The target is the DUF882 domain-containing protein.

Target sequence: MSLEAYSILKNGNEKLSEHFKVREFYCRDGSDPVFIDTALVEVLEKIRTHFGKPVTITSGFRTASWNAKQKNAAKFSQHLYGKAADIQVQGISVEQVYAYADKLLGNVGGCGIYPPGLGRANGWVHVDVRKAKSRWKG

Starting minibinder sequence: NFIKIARKSVKRFLKIMKKIKPEVPDEELLPYALELYSRLKGEGRKDYENIDEDELIRKGRALYEEIKRLQ

The predicted pose of the binder on its target:
């Protein structure tokens, strides 16, 4: 396991890629350390380039305590390892984002669709870079 | 380039977590080591390599039990 961590305070504005900076993957509990797997950034860049619209990461890295507080969160969530992001693409439906992400990942990676409604104003798509293929609807 | 935070300190904290829970795989303990680091940094600690091992064990065990109760 490669141990890669960044500091939000010191390098939050550092670019990981053309369109993504370190701070965009921060844990929502406000923790300064953040883990980011470069394979995830590469997948997100392909999604960004494909749609030509800004990608918002609504959840990236999660600390163990933050993940434990999320209702129905997986015990070994890929967010714990900086391998996952929940995203929205400006002006693009979650159905369209999911369809492309599913195609992009092919026979690997996790991809879940969370449509708007029932407490979700806008919905999102979960993408991760796990080795096994996993697809679901939330 | 990116500034990599305290790999040495996180590695030490992983060893502490392994002492607390030797039956748990390292991969599963890593998030706890990261959070121990984050909490010590939030307390303003800057001497991570010199923190007393017994203190780290007490804090790591308390953290592990806190998180297990949330699950």
């Amino acid at each position: 396991m490669s141990l890669e961590a960044y500091s939000i305070l010191k390098n939050g504005n550092e670019k990981l890629s053309e369109h993504f900076k370190v701070r965009e993957f921060y844990c929502r509990d406000g923790s300064d350390p953040v883990f980011i797997d470069t394979a995830l950034v590469e997948v997100l860049e392909k999604i960004r380039t494909h749609f030509g619209k800004p990608v918002t990461i609504t959840s990236g890295f999660r600390t163990a305590s933050w993940n434990a507080k999320q209702k129905n969160a997986a015990k070994f969530s890929q967010h714990l390892y900086g391998k996952a992001a929940d995203i929205q693409v400006q002006g693009i439906s979650v159905e369209q984002v999911y369809a492309y992400a599913d195609k992009l990942l092919g026979n690997v990676g996790g991809c879940g669709i969370y449509p708007p409604g029932l407490g979700r104003a806008n919905g999102w798509v979960h993408v991760d870079v796990r080795k096994a293929k996993s697809r679901w609807k939330g | 380039n990116f500034i990599k935070i305290a790999r040495k300190s996180v590695k030490r904290f992983l060893k502490i977590m392994k002492k607390i829970k030797p039956e748990v795989p390292d991969e599963e303990l890593l998030p706890y080591a990261l959070e121990l680091y984050s909490r010590l940094k939030g307390e303003g600690r800057k001497d991570y390599e010199n923190i007393d091992e017994d203190e780290l064990i007490r804090k790591g065990r308390a953290l592990y039990e806190e998180i297990k109760r949330l699950q």

All structures and outcomes here come from computed models of the complex and assessments of their interfaces, and none was measured.

Trial 1 applies V10K+E28I+S38Y+R39N to the starting binder, and the variant ranks far worse. In binder helix 2, S38 hydrogen-bonds to target S31 and rests against target P33. Tyrosine keeps the packing but loses the bond, and the neighboring binder residue Y37 comes away from P33. I28 still meets target F76, N39 gives up a glancing touch on target S65, and position 10 has no steady contact in either form. Crowding near P33 is a plausible cause, though no change is tested alone. The starting design remains the current lead.

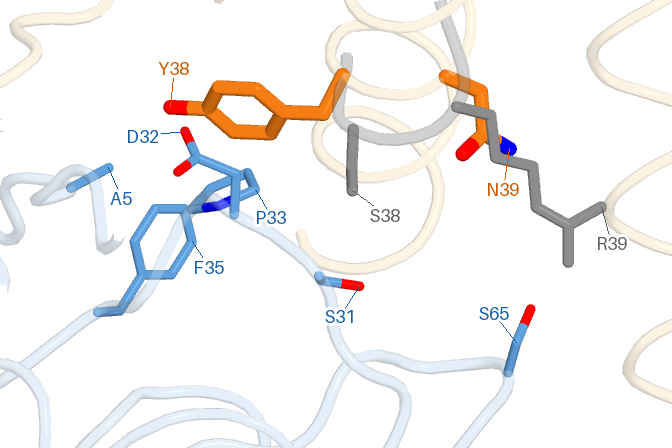
S38Y and R39N near target S31, P33 and S65, with old side chains in gray, new ones in orange and target residues in blue. Here and below, any dashes link polar atoms that lie close in one sampled model; the description keeps to bonds found in a majority of the models.

Trial 2, I3H+L34S+S38D+I67H, gives a far poorer predicted binder. It cannot be placed reliably on the target, so only the old contacts offer clues. Binder L34 lies against target F35 and F61, aromatic rings that a small, polar serine would cover poorly. The other changes disturb the S38 bond to target S31, the I67 contact with target A64 and S65, and a faint touch of I3 on target A5. Any of these could contribute.

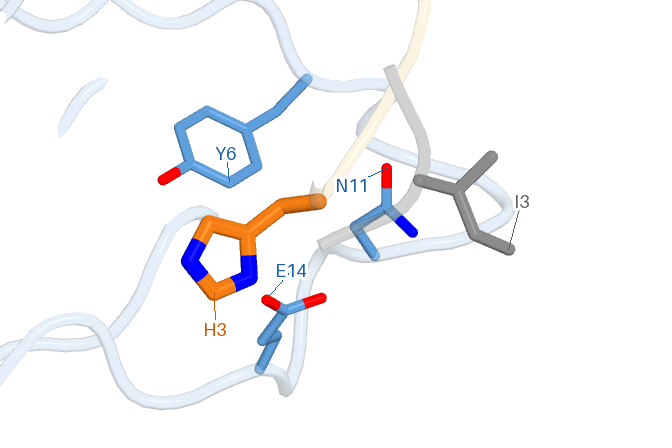
I3H beside target Y6, N11 and E14.

With F2V+I3K, trial 3 ranks better and becomes the current lead. Before the changes, binder F2 has no steady partner and I3 only grazes target A5. Now V2 sits against target Y6 and S7, K3 also meets Y6, and binder V10 gains a contact with target F35. Helix 1 seems to settle more fully against the target's strands, although the credit cannot be divided between the two changes. Note that lysine, despite its charged tip, has a hydrocarbon stem suited to lying along an aromatic ring.

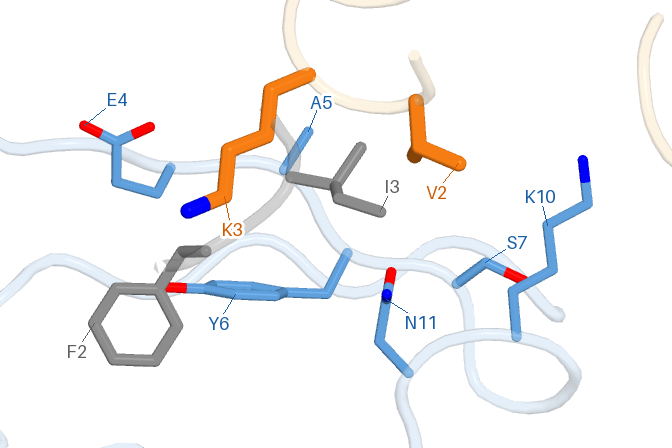
F2V and I3K near target A5, Y6 and S7, with the old binder laid onto the new pose.

Trial 4 introduces E27M+E35Y+Y37E+K68H and ranks far worse, with no dependable bound arrangement. In the current lead, binder E35 hydrogen-bonds to the backbone of target A64 and S65 and to the S65 side chain. A carboxylate suits the start of a helix like this one, and tyrosine is unlikely to reproduce its bonds. Y37E also takes a ring away from target P33 and F35, while E27M alters a residue touching target Y81, so the blame may be shared.

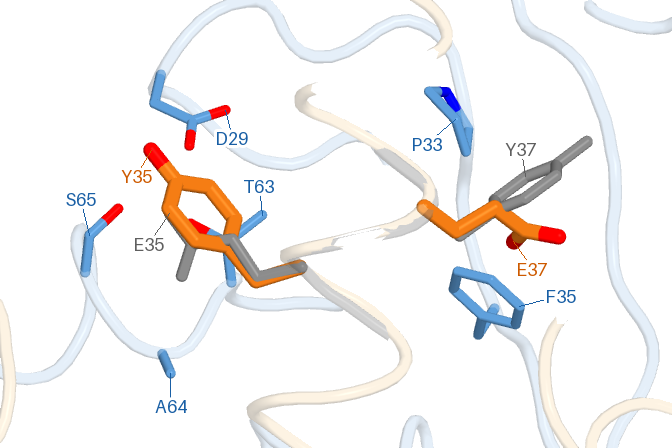
E35Y and Y37E near target P33, F35, A64 and S65, with the variant laid onto the earlier design's pose.

Trial 5 makes the single change P31W, and the result is a much poorer predicted binder. Binder P31, in helix 2, nestles against target L80 and Y81, whereas the tryptophan variant finds no convincing placement. The likely reading is that a large indole ring cannot fit where the compact proline does, though proline's effect on the backbone may matter too.

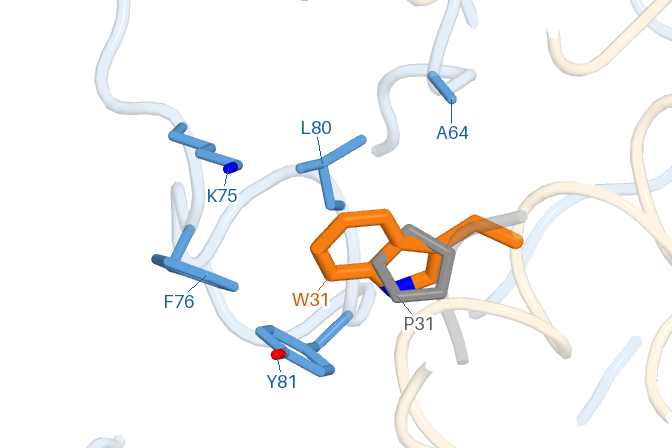
P31W with target F76, L80 and Y81.

In trial 6, R7H+K41M ranks worse. Two salt bridges disappear, from binder R7 to target E4 and from binder K41 to target D32. H7 only brushes target L3, E4 and A5, and M41 lies against target D32 and P33 with no charge to offer. Binder Q71 also leaves target K75, while S38 recovers the bond to target S31 seen in the starting design. Lost charge pairing probably explains the decline, but the two bridges cannot be weighed separately.

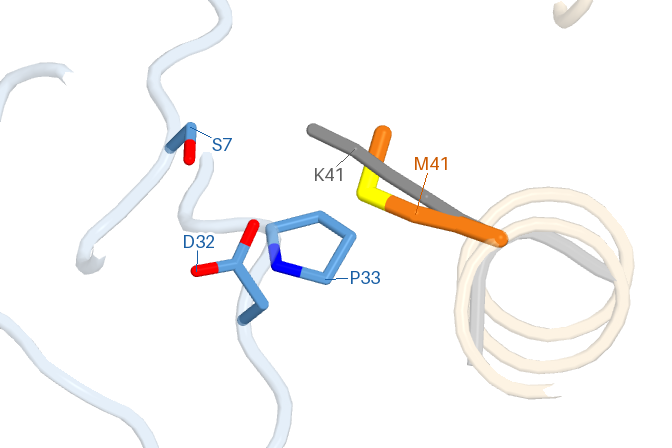
K41M near target S7, D32 and P33.

Trial 7 combines L30I+P31K and ranks far below the current lead. Binder L30 and P31 both lean on target Y81, with P31 also touching target L80, and the variant's position is too uncertain to show new contacts. A long, charged lysine seems ill suited to this close, largely nonpolar spot, though L30I may add to the problem.

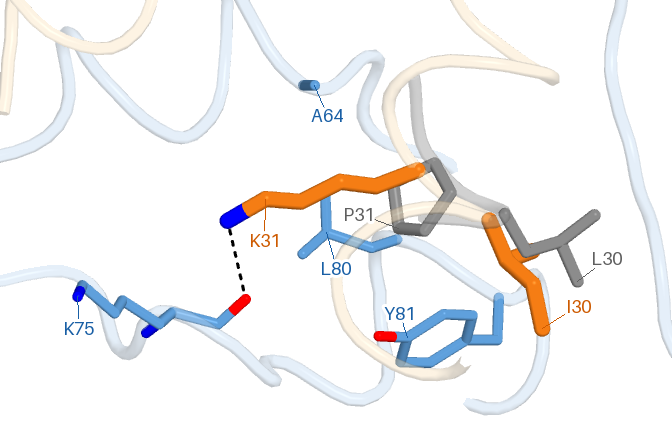
P31K and L30I near target K75, L80 and Y81.

Trial 8, L30I+P31I, is also a far poorer predicted binder. This time the contacts can be read: I30 meets target M1 and Y81, I31 meets target F76, L80 and Y81, and binder E35 adds packing against target A64. These contacts do not explain the drop, which is a reminder that touching more residues need not mean fitting better. Nonpolar character at these positions is evidently not enough, and the particular shape of leucine or proline may be needed.

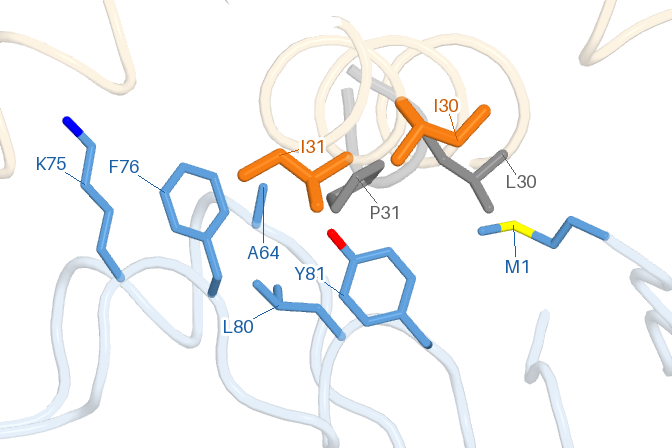
P31I and L30I among target M1, F76, L80 and Y81.

The changes in trial 9 are R39Y+K41Q, and the design ranks far worse. Binder Q41 hydrogen-bonds to target D32 in place of the salt bridge, and Y39 loses arginine's light touch on target S65. Elsewhere, binder V2 leaves target Y6 and Y37 leaves target F35, while L34 gains target F61 and S38 bonds to target S31. As in trial 6, a neutral residue at 41 accompanies a decline, which suggests that the charge matters without isolating it.

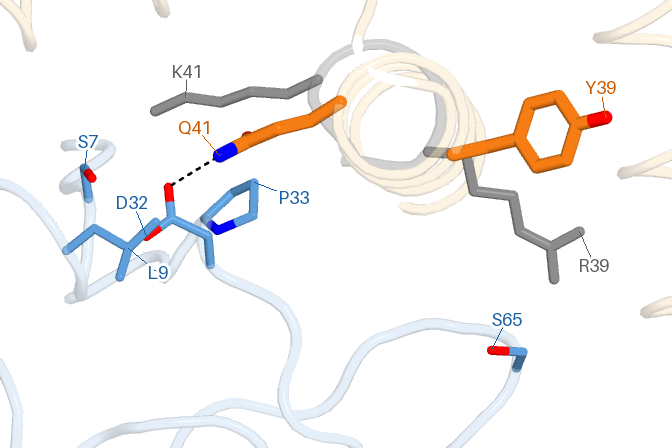
K41Q and R39Y near target D32, P33 and S65.

Trial 10 tests V2Y, which ranks about the same, so the current lead stays. Binder Y2 keeps valine's contacts with target Y6 and S7, adds target A5 and hydrogen-bonds to the Y6 backbone. Binder K68 also no longer sits close to the like charge of target K75. Position 2 appears to have room for a ring, but the contacts do not reveal why these apparent gains bring no advantage.

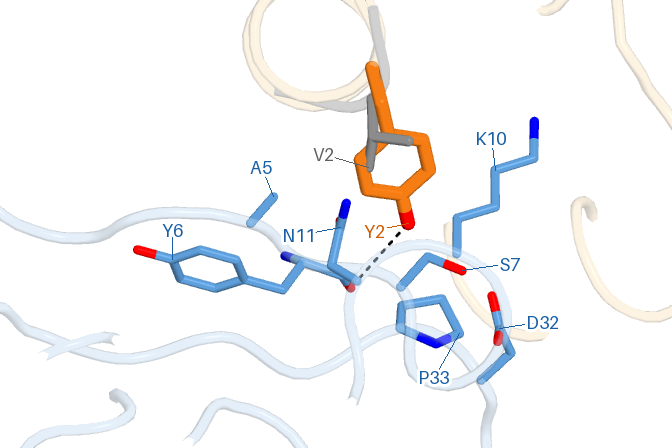
V2Y alongside target A5, Y6 and S7.

K3Y, in trial 11's place in the series, would be a single change, but trial 11 itself combines E27D+L34F+I67M+K68M, and it ranks worse. Binder F34 spreads over target A5, P33, F35 and F61, where leucine in the current lead meets only F35. Binder Y32 gains target A64, and S38 bonds to target S31. Against that, D27 keeps the backbone hydrogen bond to target Y81 but loses the packing, Y37 leaves target F35, and L70 leaves target K69. M67 preserves the old contacts, and M68 has no steady partner. The larger ring at 34 may displace its neighbor Y37, though the cause remains unresolved.

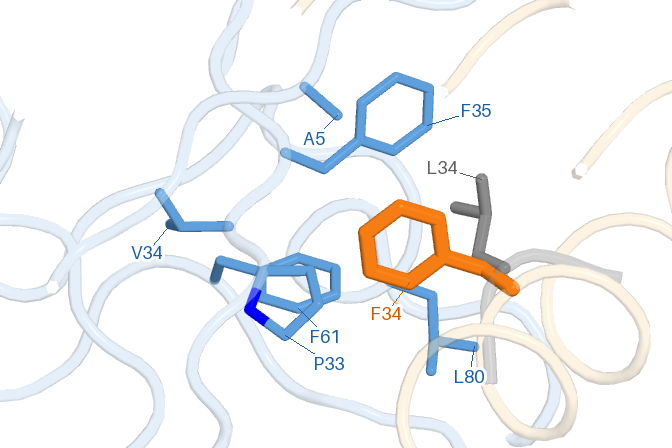
L34F among target A5, P33, F35 and F61.

Trial 12 makes only K3Y and yields a poorer predicted binder. Both side chains lie against target Y6, so the contacts leave the difference unexplained. Lysine's charge may suit the nearby acidic target residues E4 and E14, although it forms no salt bridge with either.

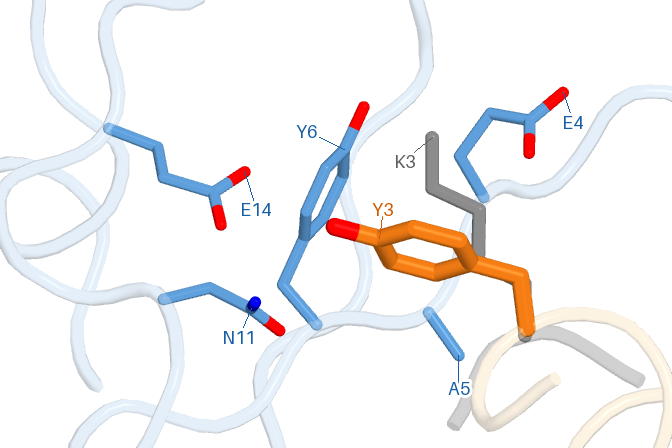
K3Y near target E4, Y6 and E14.

E28F, the change in trial 13, ranks worse. Binder position 28 touches target F76 whether it holds glutamate or phenylalanine, and the ring picks up no new partner. Pairing two aromatics can look attractive, but if this position is partly exposed to water, a polar side chain may be the better fit.

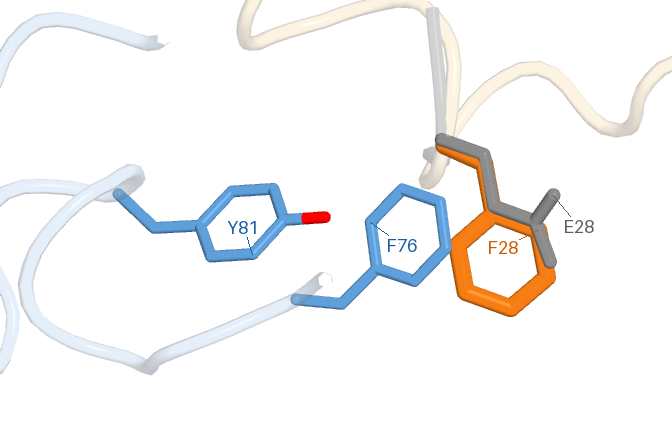
E28F beside target F76 and Y81.

Trial 14 introduces L34M, which gives a better predicted binder and is carried forward. Where binder L34 touches only target F35, M34 reaches target L3, F35 and F61. Methionine is longer, unbranched and flexible, so it can plausibly follow this hydrophobic surface more closely. Because nothing else is changed, the gain belongs to this substitution.

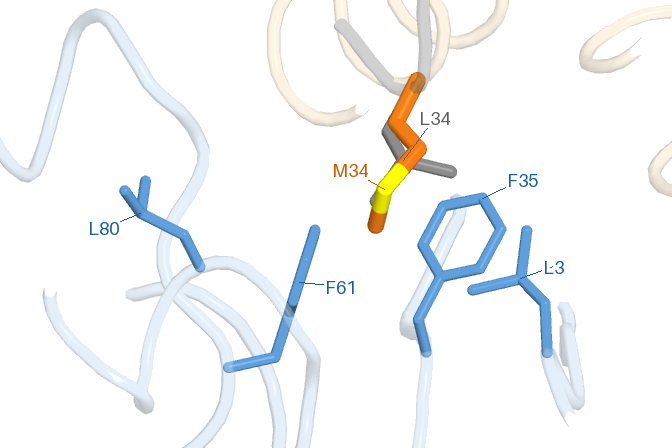
L34M with target L3, F35 and F61.

In trial 15, V2F+Y37F+I67V+K68E ranks better and takes over as the current lead. In binder helix 3, K68E turns a close approach between like charges into a salt bridge with target K75. F2 covers target A5, Y6, S7 and P33, although the same residue has no steady contact in the starting design, so its role seems to depend on its surroundings. F37 stays on target P33 and V67 on target A64 and S65, while M34 loses target L3. The charge reversal and the broader packing at position 2 are both reasonable explanations, and neither is isolated.

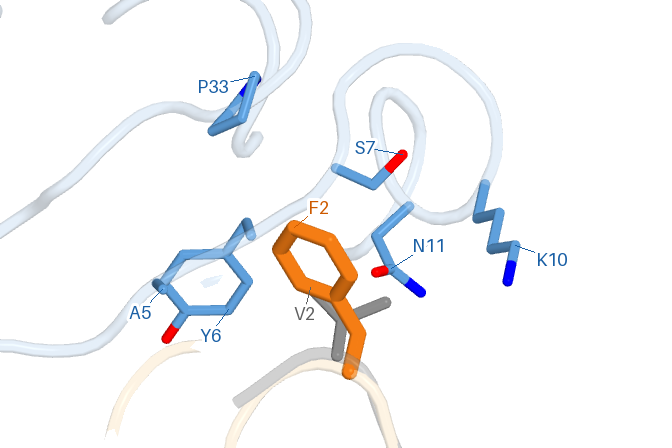
V2F near target A5, Y6, S7 and P33.

Trial 16 applies P31D+E35Q+F37E+E68R and ranks far worse. No trustworthy placement emerges, but the old contacts suggest several problems. Binder D31 and E37 would put charges where nonpolar rings meet target L80, Y81 and P33. Q35 removes the charge from the group that bonds to the backbone of target A64 and S65, and R68 would again set a positive charge beside target K75.

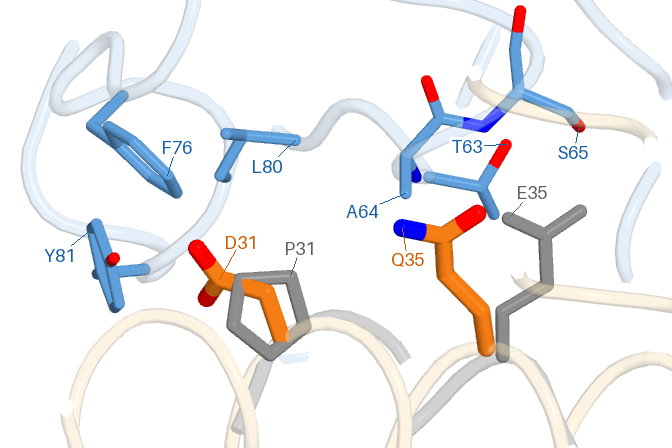
E35Q and P31D near target A64, S65, L80 and Y81, with the variant laid onto the earlier design's pose.

Trial 17, S38V, leaves the ranking essentially unchanged and is not kept. Binder S38 rests on target P33, and valine holds that contact while adding target T63. Serine has no steady bond to target S31 in the current lead, which may be why a small nonpolar replacement is tolerated.

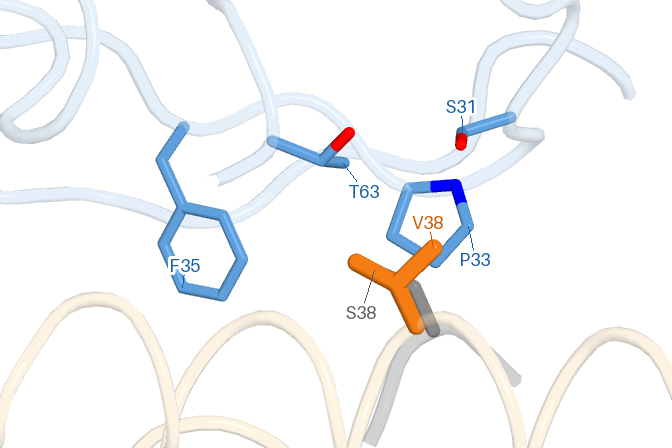
S38V near target S31, P33 and T63.

The best design overall is the one from trial 15. It ranks far better than the start and has a confidently predicted interface. With position 2 back at phenylalanine, its net changes are I3K+L34M+Y37F+I67V+K68E.

Final sequence: NFKKIARKSVKRFLKIMKKIKPEVPDEELLPYAMELFSRLKGEGRKDYENIDEDELIRKGRALYEEVERLQ

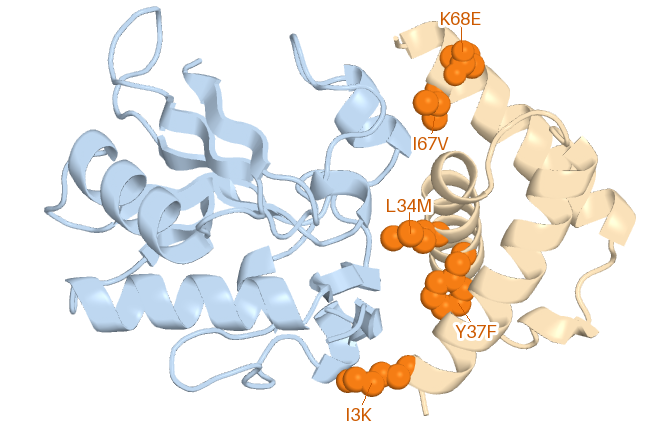
The whole final complex, with the target in pale blue, the binder in pale orange and the side chains that differ from the start as orange spheres.

The predictions favor a binder whose helix 2 carries the center of the interface. That means compact P31 against target L80 and Y81, supported by binder E27 and L30, flexible M34 on target F35 and F61, and E35 bonding to target A64 and S65. Beside target P33, they favor an aromatic residue at 37 and a small one at 38. Helix 1 covers the strand around target Y6 with valine or an aromatic ring at 2 and lysine at 3, and helix 3 sets a modest nonpolar residue at 67 against target A64 and S65. Around this core, the preferred design pairs opposite charges: binder R7 with target E4, K41 with target D32, and E68 with target K75.

Single changes support the preferences for binder K3, E28, P31 and M34, while the other preferences rest largely on contacts and combined changes. The predictions argue against replacing P31 or putting aromatic rings at 3 and 28. Less directly, they also disfavor replacing E35, placing an acid at 37 or a bulky ring at 38, and giving up the salt bridges.